Target, a WD40 repeat domain-containing protein from an unclassified Nostoc: MWDSIESLAISPDGKILICGNYDGTIKLWSLEQGKLLHTWRDGSSSVLGLALSRDGKTLASSNEDSTIHIWQFK

Starting design, an 82-residue minibinder: DPDFELEHLEFRLPGEGARRSAREILEVLRALLSSDDSSEEDIERYAEDIAEIIEAVPGETGDRVFRRLYQAFRAIAEARRQ

Modelled complex:
């Protein structure tokens, strides 16, 4: 799908795709619009796992460097 | 942009096997995040799972990481119930 994707999460309603990349960035896509909504840096190492809450407001990640990140969208 | 605001918590796991432990903790988080109505019993069960994973990480650092993760778990569960 996209180059360098290491992990994926999709919302239960299928409208949001979140991609974790090998370079430590996370990209958030609207699947309805086919549009990249946001990109931000999770850390400096590969984003190996992602978990998105059912309401889409909380994202958890695990990274190659043994960190866990919890992001809360407002 | 006022519509995109992130609050962020970072948890660094120390010690040997920390990468595996981080992966296991993410799976506990996935279970919590996929549920809409975690009971107090469910929250305590998740906390016990986390404690077992962290007990493989010795010392004061493991205790501090557990306390911060437990607080985050409870905050997530409370927000979702309301």
């Amino acid at each position: 799908m996209w180059d360098s994707i290491e992990s994926l999460a999709i919302s239960p309603d299928g409208k949001i795709l979140i991609c974790g990349n090998y370079d430590g960035t996370i990209k958030l896509w609207s699947l309805e619009q086919g549009k990249l909504l946001h990109t931000w840096r999770d850390g400096s190492s590969s984003v190996l796992g992602l978990a998105l809450s059912r309401d889409g407001k909380t994202l958890a990640s695990s990274n190659e460097d043994s960190t866990i990140h919890i992001w809360q969208f407002k | 942009d006022p519509d995109f605001e992130l609050e962020h918590l970072e948890f660094r796991l120390p010690g040997e096997g920390a990468r595996r432990s981080a992966r296991e903790i993410l799976e506990v988080l996935r279970a919590l995040l996929s549920s809409d109505d975690s009971s107090e019993e469910d929250i305590e069960r998740y906390a016990e799972d986390i404690a077992e994973i962290i007990e493989a990480v010795p010392g004061e650092t493991g205790d501090r990481v557990f306390r911060r993760l437990y607080q985050a778990f409870r905050a997530i569960a409370e927000a979702r119930r309301q």

The binder's first strand pairs with the target's backbone along S66 to Q72, while its first helix covers target A51, A60, I68 and their neighbors. All structures and outcomes here are computed, not measured. Each design mutates the baseline, the best binder so far, and its mutations carry forward only if it replaces that baseline.

## Design 1

What follows from L9Y, I25V and R80M?

Prediction: The design is a poorer predicted binder. Y9 adds packing on target I70, V25 still meets target I68, and position 80 remains peripheral. These contacts do not explain the decline.

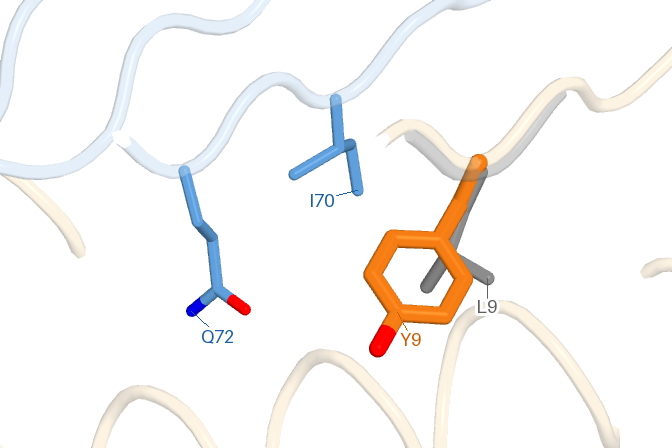
L9Y beside target I70 and Q72, with the old side chain gray, the new one orange and target residues blue. Dashes in these pictures mark polar contacts in a single prediction; the description keeps to bonds found in a majority of the models.

## Design 2

How do H8M and R30Y fare?

Prediction: They are expected to hurt badly, leaving no reliable pose. H8 hydrogen-bonds to target H69, and R30 to the backbone of target L50; losing either bond may contribute.

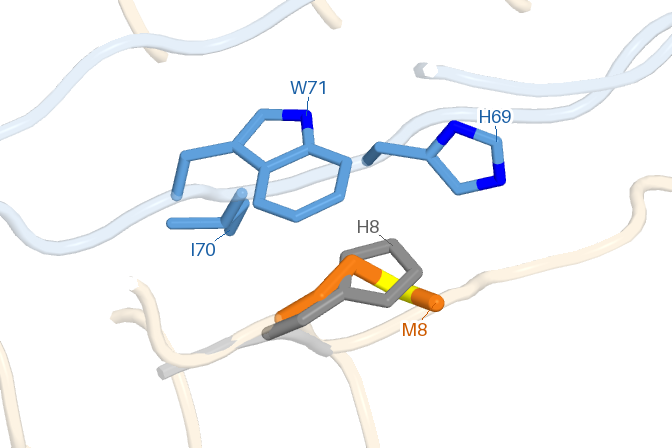
H8M with target H69, I70 and W71.

## Design 3

What do L6A and R23Q do?

Prediction: This design is predicted to bind better and becomes the baseline. Position 6 gives up target W40 and W71 but keeps F73, while position 23 now grazes target L48 and S62. Binder E10, R19 and L26 gain packing on target T67, L48 and L50, respectively, suggesting a closer fit elsewhere.

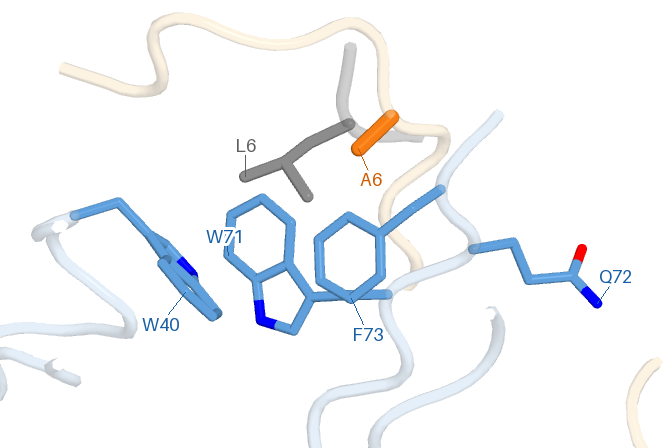
L6A with target W40, W71 and F73.

## Design 4

What happens with E7F and L33V?

Prediction: The pair underperforms severely in silico, and the binder's placement becomes uncertain. E7 pairs with target Q72 through its backbone, while L33 rests on target A51, S53 and T58. The shorter, branched valine may fill that patch poorly, though either mutation could be responsible.

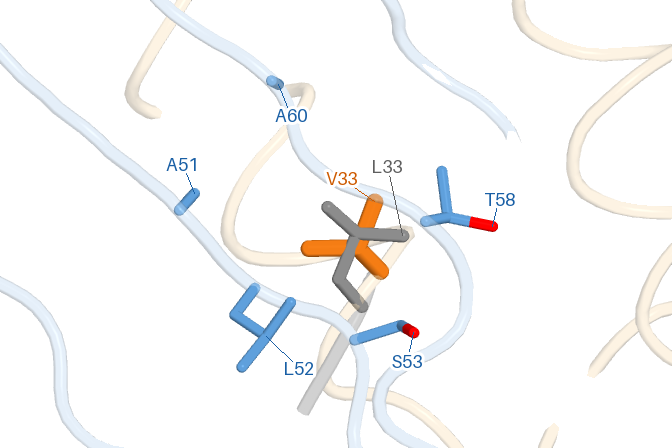
L33V with target A51, S53 and T58.

## Design 5

What is the effect of F4Q and L26G?

Prediction: The predicted effect is strongly negative, with no dependable complex. F4 lies against target H38, W40 and F73, and L26 covers target G49, L50 and A60 to S62. Glycine would leave that surface bare and could loosen the helix.

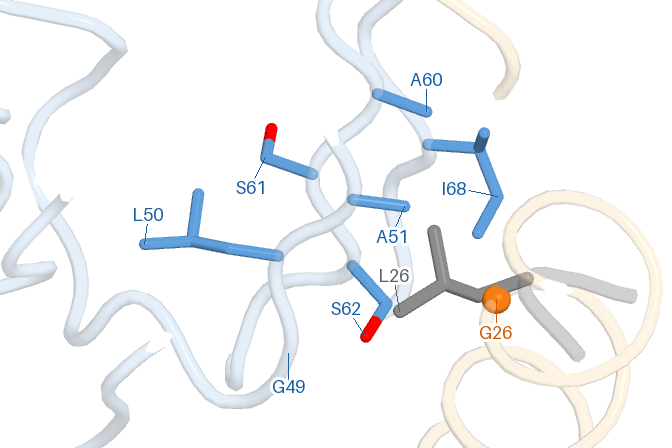
L26G with target G49, A60 and S62.

## Design 6

How do F4H, E7A and L26N compare with the baseline?

Prediction: The design is predicted to bind far worse and cannot be placed reliably. Polar asparagine may be a poor substitute for leucine against target G49 and A60, although the other mutations cloud that inference.

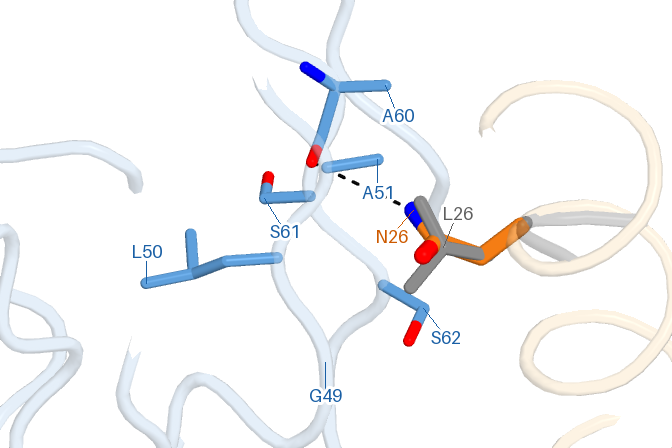
L26N with target G49, A60 and S62.

## Design 7

What comes of F4R and A18V?

Prediction: They yield a much poorer predicted binder of uncertain pose. Arginine would bring charge to the target's aromatic patch, and valine adds bulk where A18 only brushes target S66. Either could interfere.

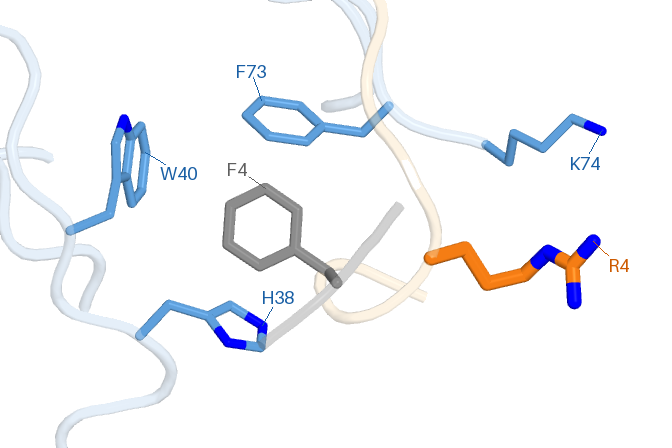
F4R with target H38, W40 and F73.

## Design 8

How do E7N, S34D and E40D fare?

Prediction: Together they outperform in silico, giving a new baseline. N7 keeps the backbone bond to target Q72, D34 still skims target R54, and D40 makes no lasting contact. Binder L26, D36 and I76 lose packing on target L50, R54 and I70, so the contacts leave the gain unexplained.

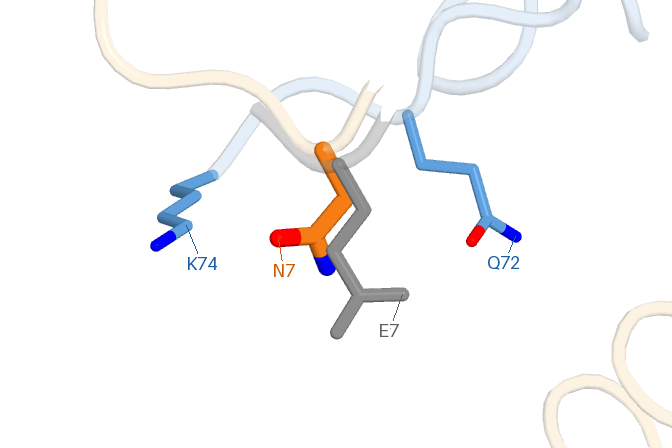
E7N with target Q72 and K74.

## Design 9

What do L9H and A18L do?

Prediction: They are expected to hurt greatly, and no trustworthy pose emerges. Histidine might disturb the strand where L9 pairs with target I70, or leucine at 18 might crowd target S66.

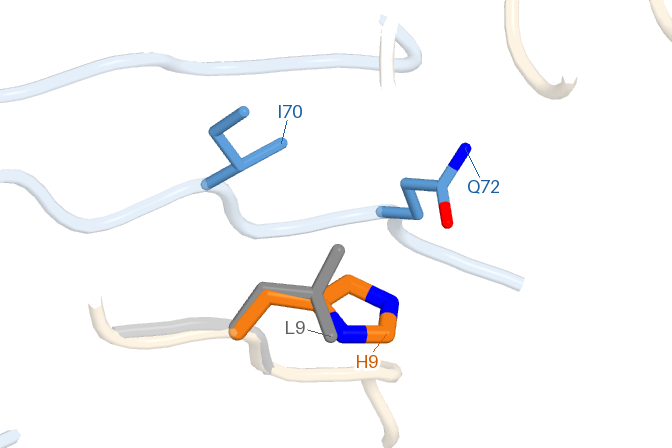
L9H with target I70 and Q72.

## Design 10

What happens with F4W, A18H and L26I?

Prediction: Predicted binding is far worse, with the arrangement unresolved. Isoleucine is hydrophobic but branches nearer the backbone than leucine, perhaps fitting target G49 and A60 less well. Added bulk at binder positions 4 and 18 is also suspect.

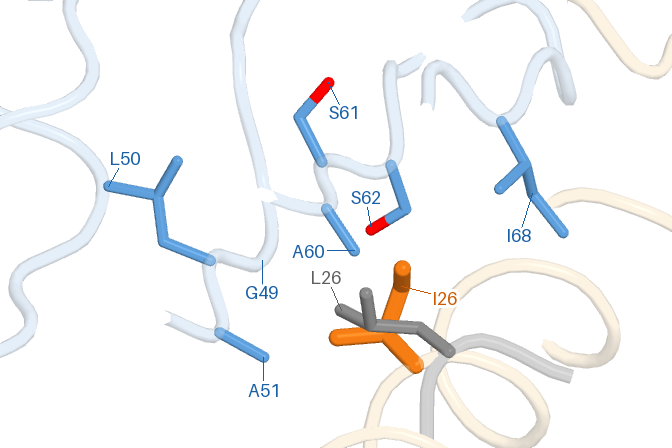
L26I with target G49, A60 and S62.

## Design 11

What follows from D1S and F4N?

Prediction: Predicted binding is about unchanged, and the baseline stays. Position 1 remains free, while N4 abandons target H38, W40 and F73. Binder L26 regains target L50, but E5 loses packing on target K74 and R19 its salt bridge to target E64. The F4 ring appears dispensable here.

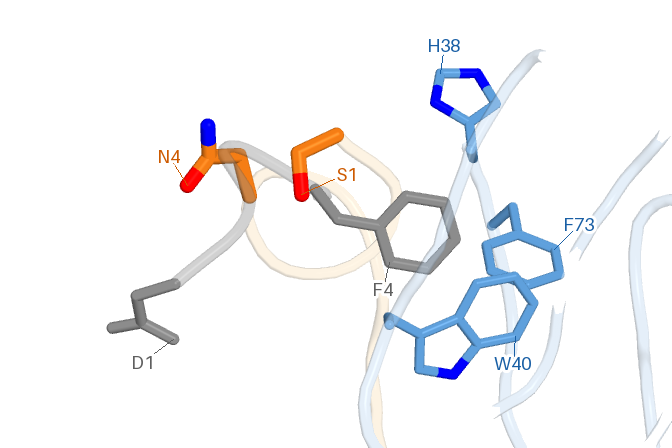
F4N and D1S with target H38, W40 and F73.

## Design 12

What is the effect of A22E and D36E?

Prediction: The design underperforms heavily in silico and has no credible pose. A22 sits against target S66 and I68, where a long, charged side chain probably lacks room. D36 has only a glancing contact with target R54.

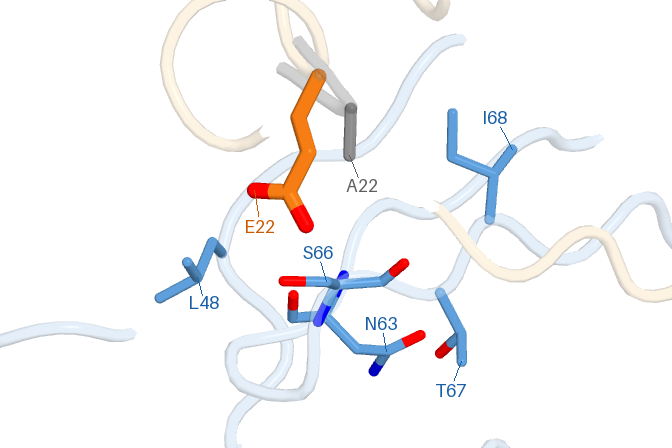
A22E with target L48, S66 and I68.

## Design 13

What comes of L9Y and A22D?

Prediction: The predicted effect is sharply negative, with no settled placement. Design 1 holds a pose despite L9Y, which points tentatively to aspartate, whose charge would press against hydrophobic target I68.

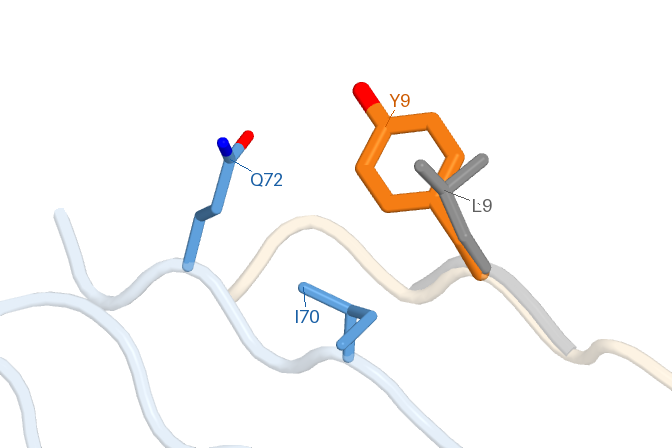
L9Y with target I70 and Q72.

## Design 14

How do D1S and E5I compare with the baseline?

Prediction: They make a better predicted binder, which becomes the baseline. Position 5 trades its backbone bond and packing with target K74 for packing on target W71 and F73. Binder D3 and F4 now hydrogen-bond to target K74; A6 leaves target F73 and pairs with target Q72, and E10 loses target T67. Since S1 has no steady partner, isoleucine against the aromatic rings is the likelier cause, though it is not tested alone.

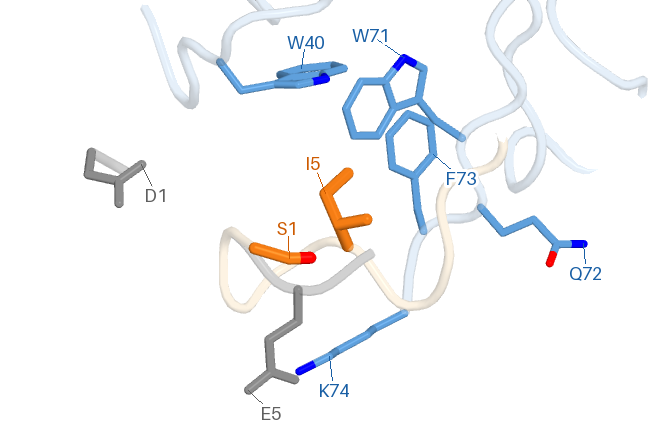
E5I and D1S with target W71, F73 and K74.

## Design 15

What do F4N, L13M and S35Q do?

Prediction: The design is predicted to bind worse. N4 keeps its backbone bond to target K74 but leaves the aromatic patch, and binder D3 loses its bond to K74. These losses may outweigh gains such as M13 against target I68. Position 35 stays marginal beside target R54.

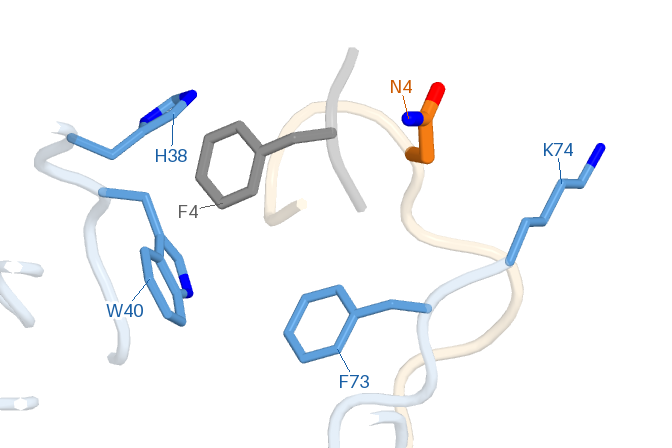
F4N with target H38, W40, F73 and K74.

## Design 16

How do E10D, L13Q and D36Y fare?

Prediction: They are expected to hurt severely, leaving the pose in doubt. E10 leans on target H69 and L13 pairs with target S66, so shortening one and making the other polar may unsettle the strand. Tyrosine near target R54 could also contribute.

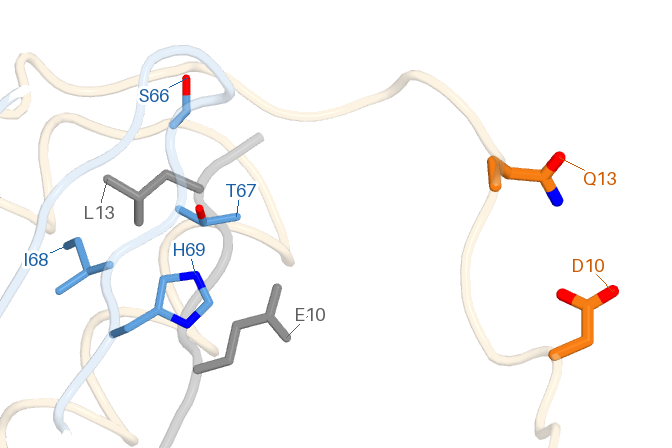
E10D and L13Q, laid onto the baseline's pose, with target S66, T67, I68 and H69.

## What the target favors

Design 14 is the best overall, and a far better predicted binder than the start. It carries D1S, E5I, L6A, E7N, R23Q, S34D and E40D.

Final sequence: SPDFIANHLEFRLPGEGARRSAQEILEVLRALLDSDDSSDEDIERYAEDIAEIIEAVPGETGDRVFRRLYQAFRAIAEARRQ

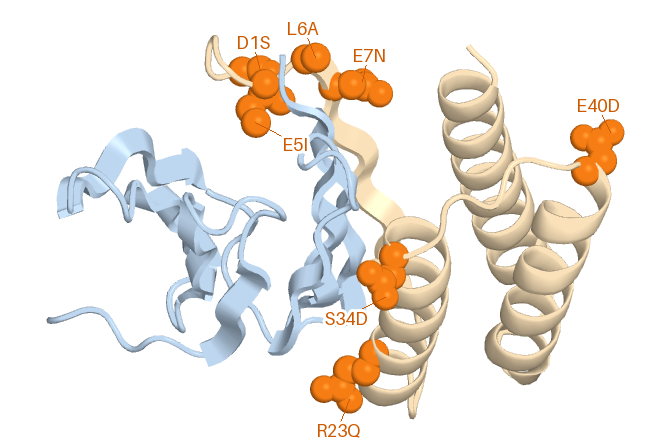
The final complex, with the target pale blue, the binder pale orange and side chains that differ from the start as orange spheres.

The predictions favor a binder strand paired along target S66 to Q72, with H8 hydrogen-bonding to target H69, aromatic F11 covering target I68 and I70, and positive R12 meeting target D65. Near target W71 and F73, they favor hydrophobic I5 followed by small A6. Binder F4 covers the aromatic patch, though its value seems to depend on context.

On the binder's helix, they favor small residues at 18 and 22, leucines at 26 and 33, hydrophobic I25 and L29, and R30 reaching the backbone of target L50. They argue against bulk at 18, acids at 22, tyrosine or histidine at 9, and glycine, asparagine or isoleucine at 26. Each warning is an inference from mutations made in combination.